The target is a BTB domain-containing protein from Atheliaceae.

Target sequence: MASQSQAMSRHPLYYLPSVTFAVEDVLFQVPRYKLEAHSKVFRDLFTLPVGEGLSAEGSGDDNPIKLESIKSADFEIFLGYLYPMSKLTPQGHEEWISVLKLSTMWDFVGIQRRALREVSATLESKTPLELIALANEYKVPRWLLDAYSALVKQREVLGQQEIDALGLETAFRLLQIREGTYRCAARASYGNGRNFSGLENTIVHVFYQQLKDAGFCGSEDEVPEEISLLDE

Starting minibinder: MKRIKKILKAMWKERLYFGRQFNEALELFKKAKKYKKEGNYEEALKTFKELVQLGKDYLSMGGDIEIDEEEAEKIIKEFFEDN

The predicted pose of the binder on its target:
């Protein structure tokens, strides 16, 4: 018995443990390695201890990891991105939004970055109010910042419909910022009516809570000293 | 430490969305430097390897690894050769 266990070993690269998911009425079985390589959530999940006499969740069809409230078609697109076994590539706003949602849920930071770029490229035609709604729904604080910036920069003063949608407090703060862009221009030789210097920092300061509610969790306005001197 | 600082600066530039990841990376960097200064090279190495893993996660936009083992070793070597 001991000699047989000594005669067999697992190859360090080409022994690929798998995991089984249940999504709606569909079973998916995939290798674990890209889930572990790119997601902190799945790295943590796969290191959990298993109780005595129990099999790990996801060990097979009879004990899958159940993914509730996720469409099997969306999961298929996501897995196709990780494990390109077919030519399934996310296409258009809706599919990339689904990738952004799932990558955010499971902390696939690199995939979040890609999905954010692809979705953002589809949003140039959205109104600032539509962008605010998307930012809050999908927890993308960058879009919220861009929407507020657009409302500050637009030529037209906020109309009644915008004020009603934003709420009085948000509209008032935007109007105060807008007024400031004219006052700073009067002092500066840039003089073409408006000055937007430091606008992003102003918006982050004024709308800090709204940005936090949309997923912002940093607080630094300046490059930290620890990393600011790249070439010393 | 030139390479790791470039990665950290890239993360800082996207801090509005990835601020949690940047804050964790910055704390690991500070902690690794503290251990190295104290002469605790075992913990410095362990901590800095965690930072390199965060960098790998951040740079893997296509789901592919963008820092291979050779580059990771160069980044680690740079850290320990610097004051």
């Amino acid at each position: 018995m001991a000699s047989q266990s000594q005669a067999m070993s697992r190859h360090p690269l080409y022994y690929l443990p798998s995991v089984t998911f249940a999504v709606e009425d569909v079973l998916f079985q995939v290798p674990r390695y890209k889930l572990e390589a790119h997601s902190k959530v799945f790295r943590d999940l796969f290191t959990l201890p298993v109780g005595e006499g129990l099999s790990a969740e996801g060990s097979g069809d009879d004990n899958p990891i159940k993914l509730e409230s996720i469409k099997s078609a969306d999961f298929e697109i996501f897995l196709g991105y990780l494990y390109p076994m077919s030519k399934l590539t996310p296409q258009g706003h809706e599919e990339w939004i689904s990738v952004l949602k799932l990558s955010t849920m499971w902390d696939f930071v690199g995939i979040q970055r890609r999905a954010l770029r692809e979705v953002s490229a589809t949003l140039e035609s959205k109104t600032p109010l539509e962008l605010i709604a998307l930012a809050n729904e999908y927890k993308v604080p960058r879009w919220l910042l861009d929407a507020y910036s657009a409302l500050v920069k637009q030529r037209e003063v906020l109309g009644q419909q915008e004020i009603d949608a934003l709420g009085l407090e948000t509209a008032f703060r935007l109007l105060q910022i807008r007024e400031g862009t004219y006052r700073c221009a009067a002092r500066a030789s840039y003089g073409n009516g408006r000055n937007f210097s430091g606008l992003e920092n102003t918006i982050v300061h004024v709308f800090y809570q709204q940005l936090k509610d949309a997923g912002f969790c940093g607080s630094e306005d300046e490059v930290p000293e620890e990393i600011s001197l790249l070439d010393e | 430490m030139k390479r790791i600082k470039k990665i950290l600066k890239a993360m800082w530039k996207e801090r509005l969305y990835f601020g949690r990841q940047f804050n964790e990376a910055l704390e690991l960097f500070k902690k690794a430097k503290k251990y190295k200064k104290e002469g605790n090279y075992e913990e410095a190495l362990k901590t800095f390897k965690e930072l390199v893993q965060l960098g790998k996660d951040y740079l893997s936009m296509g789901g592919d690894i963008e820092i291979d083992e050779e580059e990771a070793e160069k980044i680690i070597k740079e850290f320990f050769e610097d004051n």

All structures and effects on binding described here came from computation, not from experiment.

The first trial was W12Y+F18Y+M61L. In the binder, W12 lay against target E222, V223 and P224, F18 against target V109, Q112 and R113, and M61 against target G110, R113, R114 and R117, with a backbone hydrogen bond to target Y81. When these replacements were introduced, the predicted complex was about as tight as before. Y12 kept V223 and P224 and added target I227, Y18 hydrogen-bonded to the R113 backbone, and L61 shifted to target H38 and I111. These conservative changes may have traded contacts evenly, and the starting sequence remained the working design.

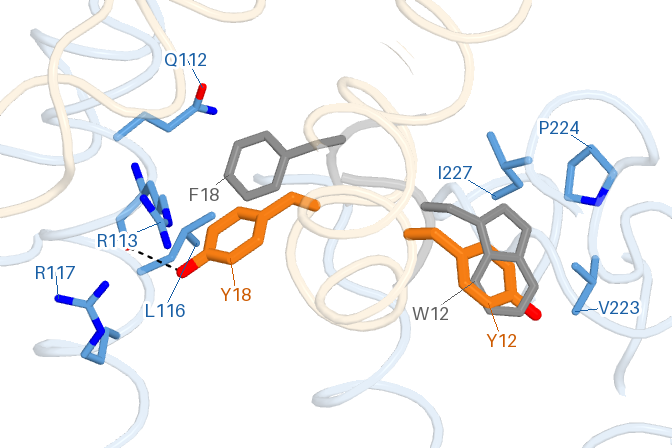
W12Y and F18Y near target R113, L116, V223, P224 and I227, with old side chains gray, new ones orange and target residues blue. Dashes in these pictures mark polar contacts in a single prediction; some don't hold up in repeat predictions, and the text doesn't count them.

Next came Y58A, in the binder's third helix. Y58 packed against target V109 and R113 and hydrogen-bonded to R113 through both backbone and side chain. The model's affinity for the target fell. A58 retained only the backbone bond, so the lost ring and hydroxyl probably mattered. The replacement was dropped.

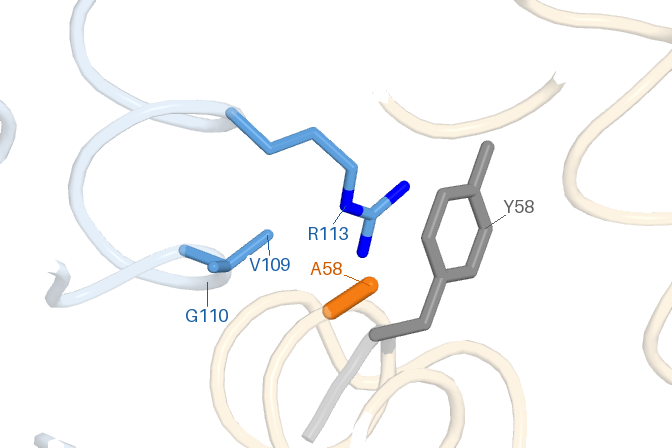
Y58A beside target V109, G110 and R113.

L8N+E24M+Y58D changed that tyrosine along with L8, which rested on target I227, and E24, which had no consistent target contact. Under these replacements, predicted binding was far worse, and the binder could not be placed reliably. Losing two hydrophobic contacts was a plausible cause, though no single replacement could be blamed. The working design stayed unchanged.

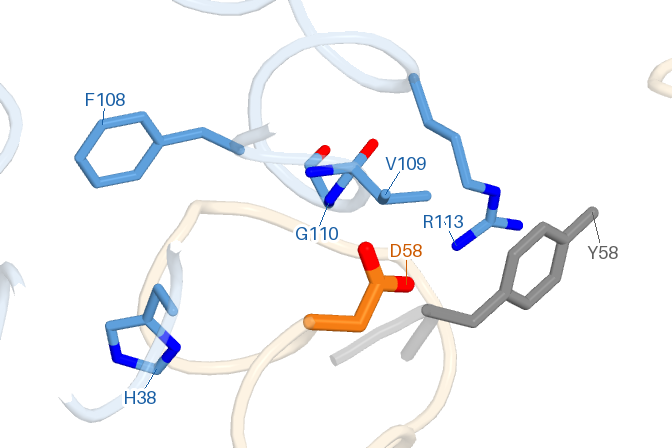
Y58D overlaid on the earlier design's pose, near target V109, G110 and R113.

Y58P again replaced the tyrosine lying against target V109 and R113. Scoring it suggested poorer binding, and it was set aside. P58 touched target H38 and G110 instead. Like alanine, proline could not supply the tyrosine's ring or hydroxyl, and it may also have strained the helix.

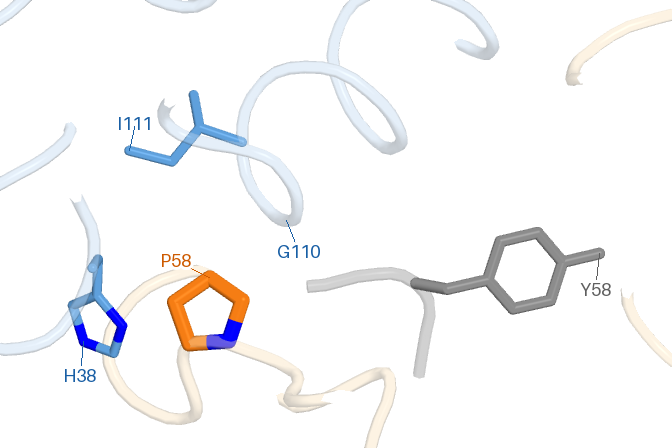
Y58P near target H38, G110 and I111, with the old binder overlaid on the new pose.

L8Y altered the first-helix leucine that met target I227. With tyrosine introduced, the modelled complex was weaker. Y8 found no stable contact, and binder K5 and F29 also lost I227. The larger ring probably fitted poorly where several side chains gathered around one isoleucine, so L8 stayed.

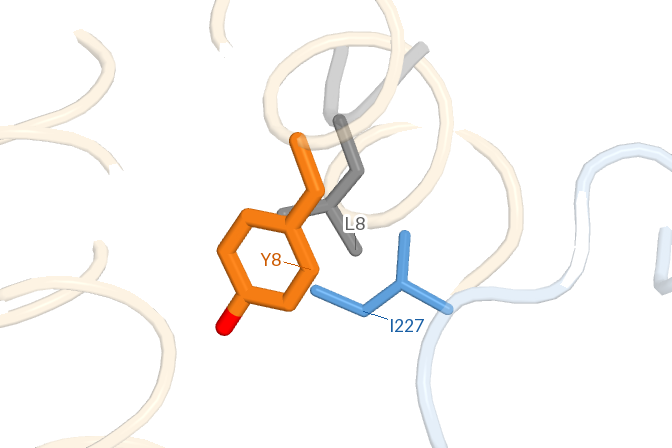
L8Y beside target I227.

G19Q+R20F+F29M modified the second helix, where G19 and R20 only grazed target C217 and F29 packed against target I227. Predicted affinity fell sharply. Q19 reached target G215, F216 and C217, and F20 met target K139, but M29 left I227 and merely brushed target E226. Weaker packing around I227 or crowding at the former glycine could have been responsible. All three were discarded.

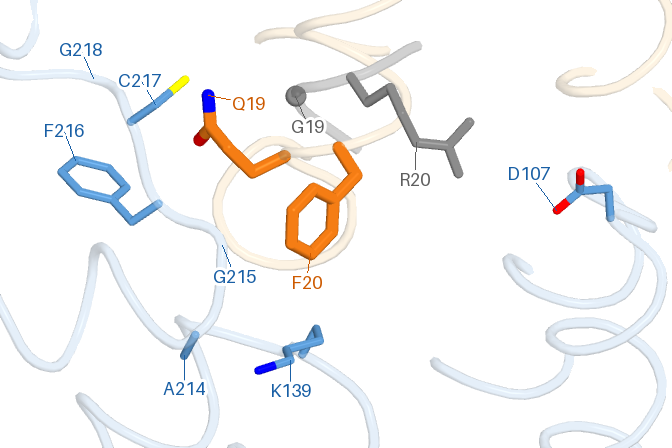
G19Q and R20F near target K139, G215, F216 and C217.

L16K put a charge where the binder's leucine lay against target R142 and F216. Under this replacement, computed binding was essentially unaffected. K16 formed a salt bridge with target E200 and a backbone hydrogen bond with R142, but lost F216 and sat close to R142's positive charge. The gains and costs may have cancelled, and the working design kept L16.

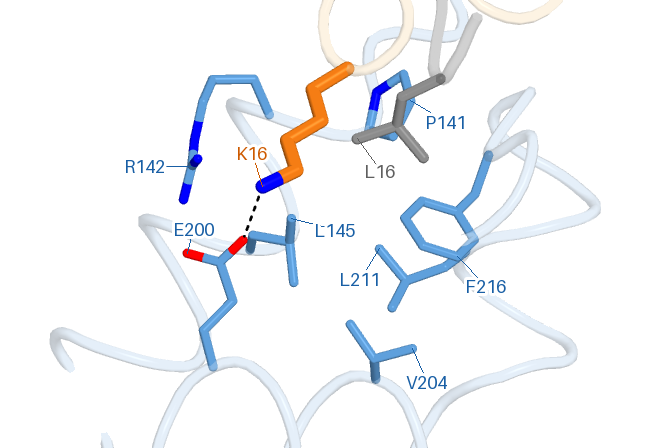
L16K among target R142, E200 and F216.

L8F+Y58A+S60N replaced the binder residues contacting target I227 (L8) and target V109 and R113 (Y58), plus S60, which lightly touched target H38, G110 and I111. Scoring suggested much poorer binding, with no dependable docked structure, and the set was rejected. Y58A had already been unfavorable alone, but the shares of the other two replacements remained unknown.

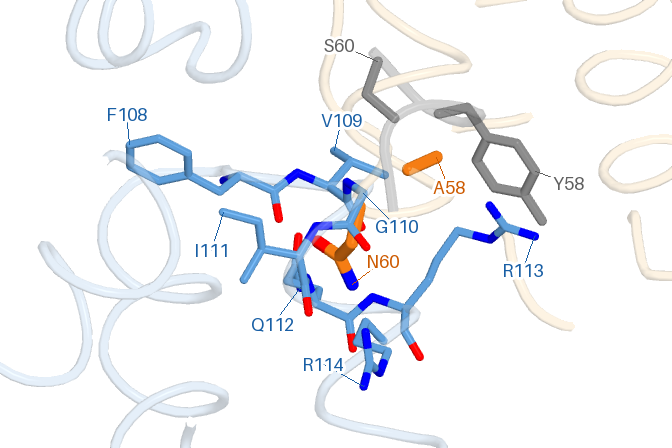
Y58A and S60N overlaid on the earlier design's pose, near target V109, G110, I111 and R113.

L59A shortened a third-helix leucine that only just reached target R113. When it was introduced, the predicted complex was about the same. A59 also had only marginal contact with R113, suggesting that the leucine had contributed little. It was not carried forward.

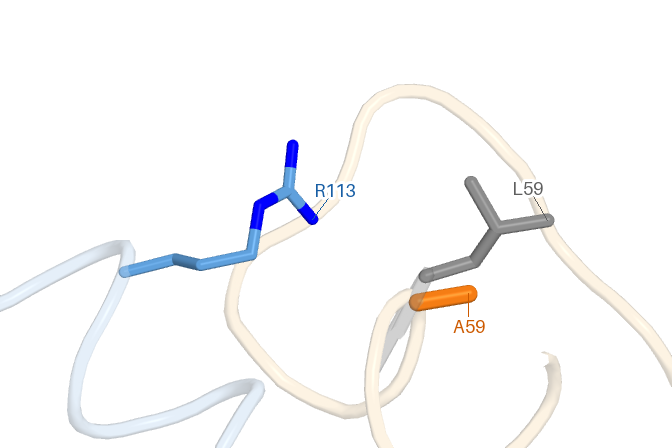
L59A beside target R113.

W12V+Y58E+I65L changed the tryptophan over target E222, V223 and P224, the tyrosine against target V109 and R113, and a loop isoleucine that skimmed target H38. Expected affinity dropped steeply, and no trustworthy pose emerged. Removing large aromatic side chains from two separate patches may have been too much, although the effects could not be separated. None was kept.

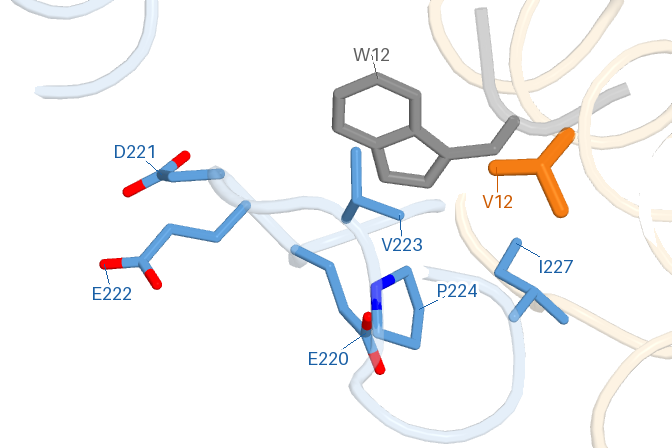
W12V overlaid on the earlier design's pose, near target E222, V223 and P224.

M61W enlarged the methionine that lay along target G110, R113, R114 and R117 and bonded through its backbone to target Y81. Predicted binding was little changed. W61 packed against target H38, Y81, L82, G110 and I111 and hydrogen-bonded to Y81. As with L61 earlier, a different hydrophobic side chain seemed to find alternative contacts with no net benefit. M61 stayed.

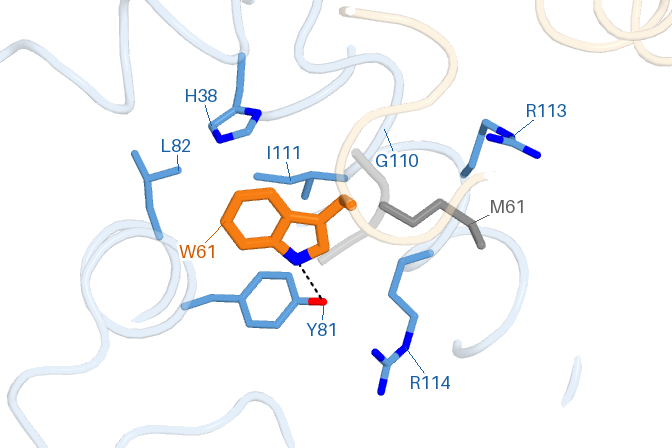
M61W among target H38, Y81, L82, G110 and I111.

L59F returned to the leucine at the edge of target R113. Scoring it suggested better binding, and this became the working design. F59 packed against R113, although binder M61 lost its backbone bond to target Y81. An aromatic face can lie favorably against arginine's flat, charged end, which might explain why phenylalanine helped where leucine and alanine were interchangeable.

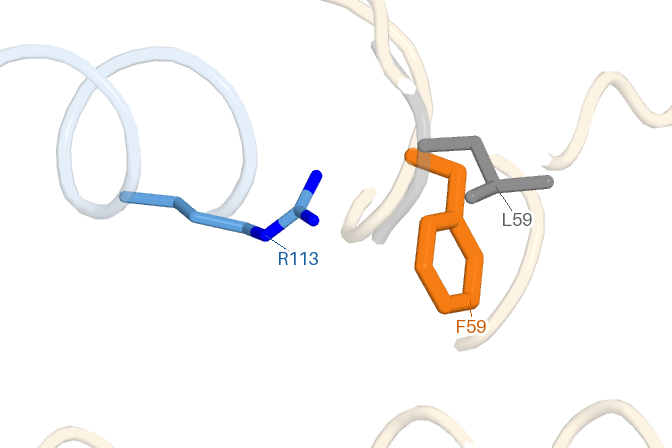
L59F beside target R113.

E14K reversed the charge of a first-helix glutamate that, in the new working design, formed salt bridges with target R113 and R117. When it was introduced, the predicted complex was far weaker and its arrangement uncertain. Lysine presumably turned attraction to both arginines into repulsion. E14 was retained.

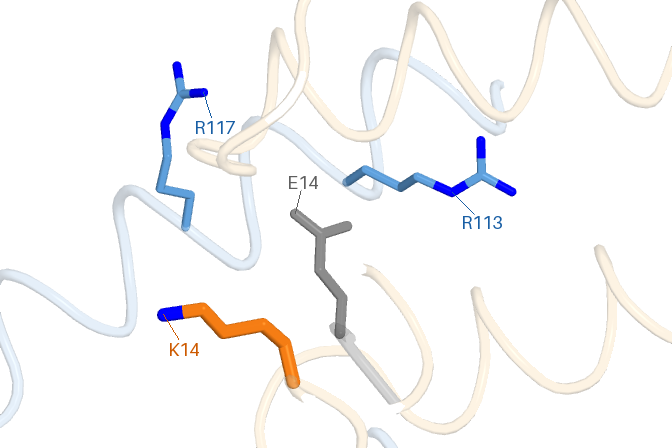
E14K near target R113 and R117.

D57S modified the binder aspartate that formed a salt bridge with target R43 and a backbone-to-backbone hydrogen bond with target G110. Computed affinity fell. S57 kept the G110 bond and added one to the backbone of target A37, but the salt bridge disappeared, as did the contacts of binder Q53 with R43 and binder S60 with target H38. A neutral hydrogen bond apparently could not make up for these losses, so D57 stayed.

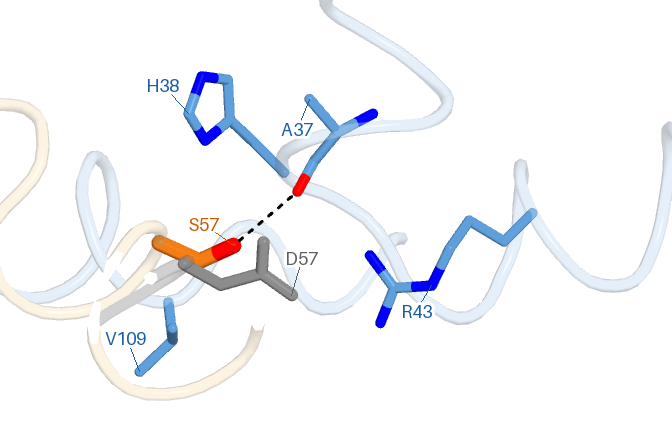
D57S near target A37, H38 and R43.

Y17E+F18Q+N23L changed the region where the binder's first helix turned into its second. Y17 lay against target L116 and R142, F18 against target Q112, R113 and L116, and N23 barely reached target C217. Under these replacements, predicted binding was better, and all three entered the working design. E17 formed a salt bridge with R142. Q18 preserved the phenylalanine's packing partners while hydrogen-bonding to Q112 and the backbone of target V109, and L23 packed against C217. Each seemed chemically suited to its neighbors, but the gain belonged to the set, since none was tested alone.

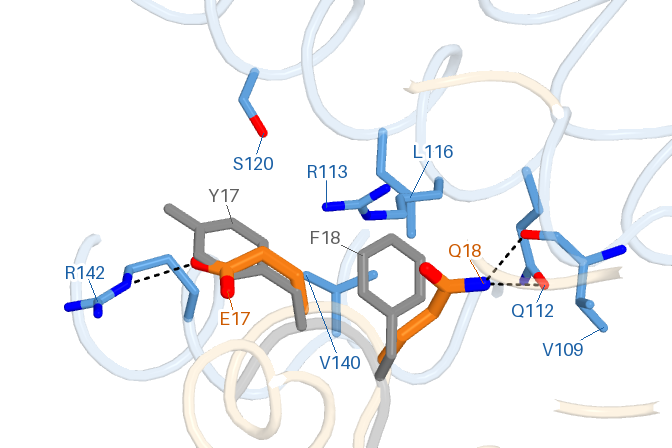
F18Q and Y17E near target V109, Q112, R113, L116 and R142.

The best design overall therefore carried Y17E+F18Q+N23L+L59F. It had a confidently modelled interface and was predicted to bind far better than the start.

Final sequence: MKRIKKILKAMWKERLEQGRQFLEALELFKKAKKYKKEGNYEEALKTFKELVQLGKDYFSMGGDIEIDEEEAEKIIKEFFEDN

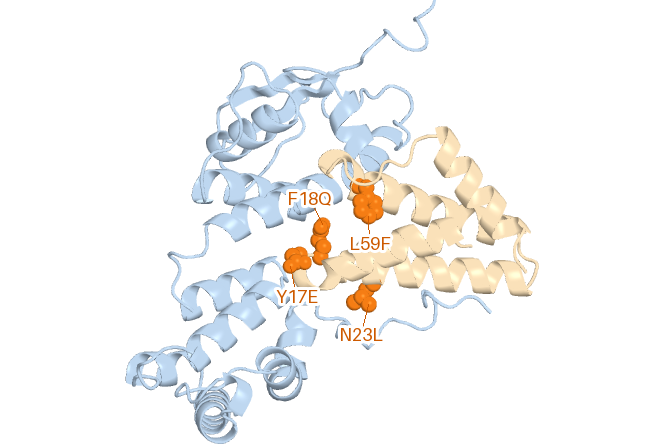
The whole final complex, with the target pale blue, the binder pale orange and side chains that differ from the start as orange spheres.

For this target, the predictions favored acidic binder residues facing its arginines: E14 at R113, D57 at R43 and, on evidence from a combined trial, E17 at R142. They also favored aromatic rings at binder positions 58 and 59 against target R113. Along the target's loop from C217 to I227, the preferred design offered hydrophobic packing from L8, W12, F22, L23 and L26, though only position 8 was tested alone. Glutamine at binder position 18 offered both packing and hydrogen bonds around target Q112, while positions 16 and 61 tolerated the alternatives tried. The predictions argued against a positive charge at 14, losing the acid at 57, replacing Y58 with alanine or proline, and enlarging L8 to tyrosine.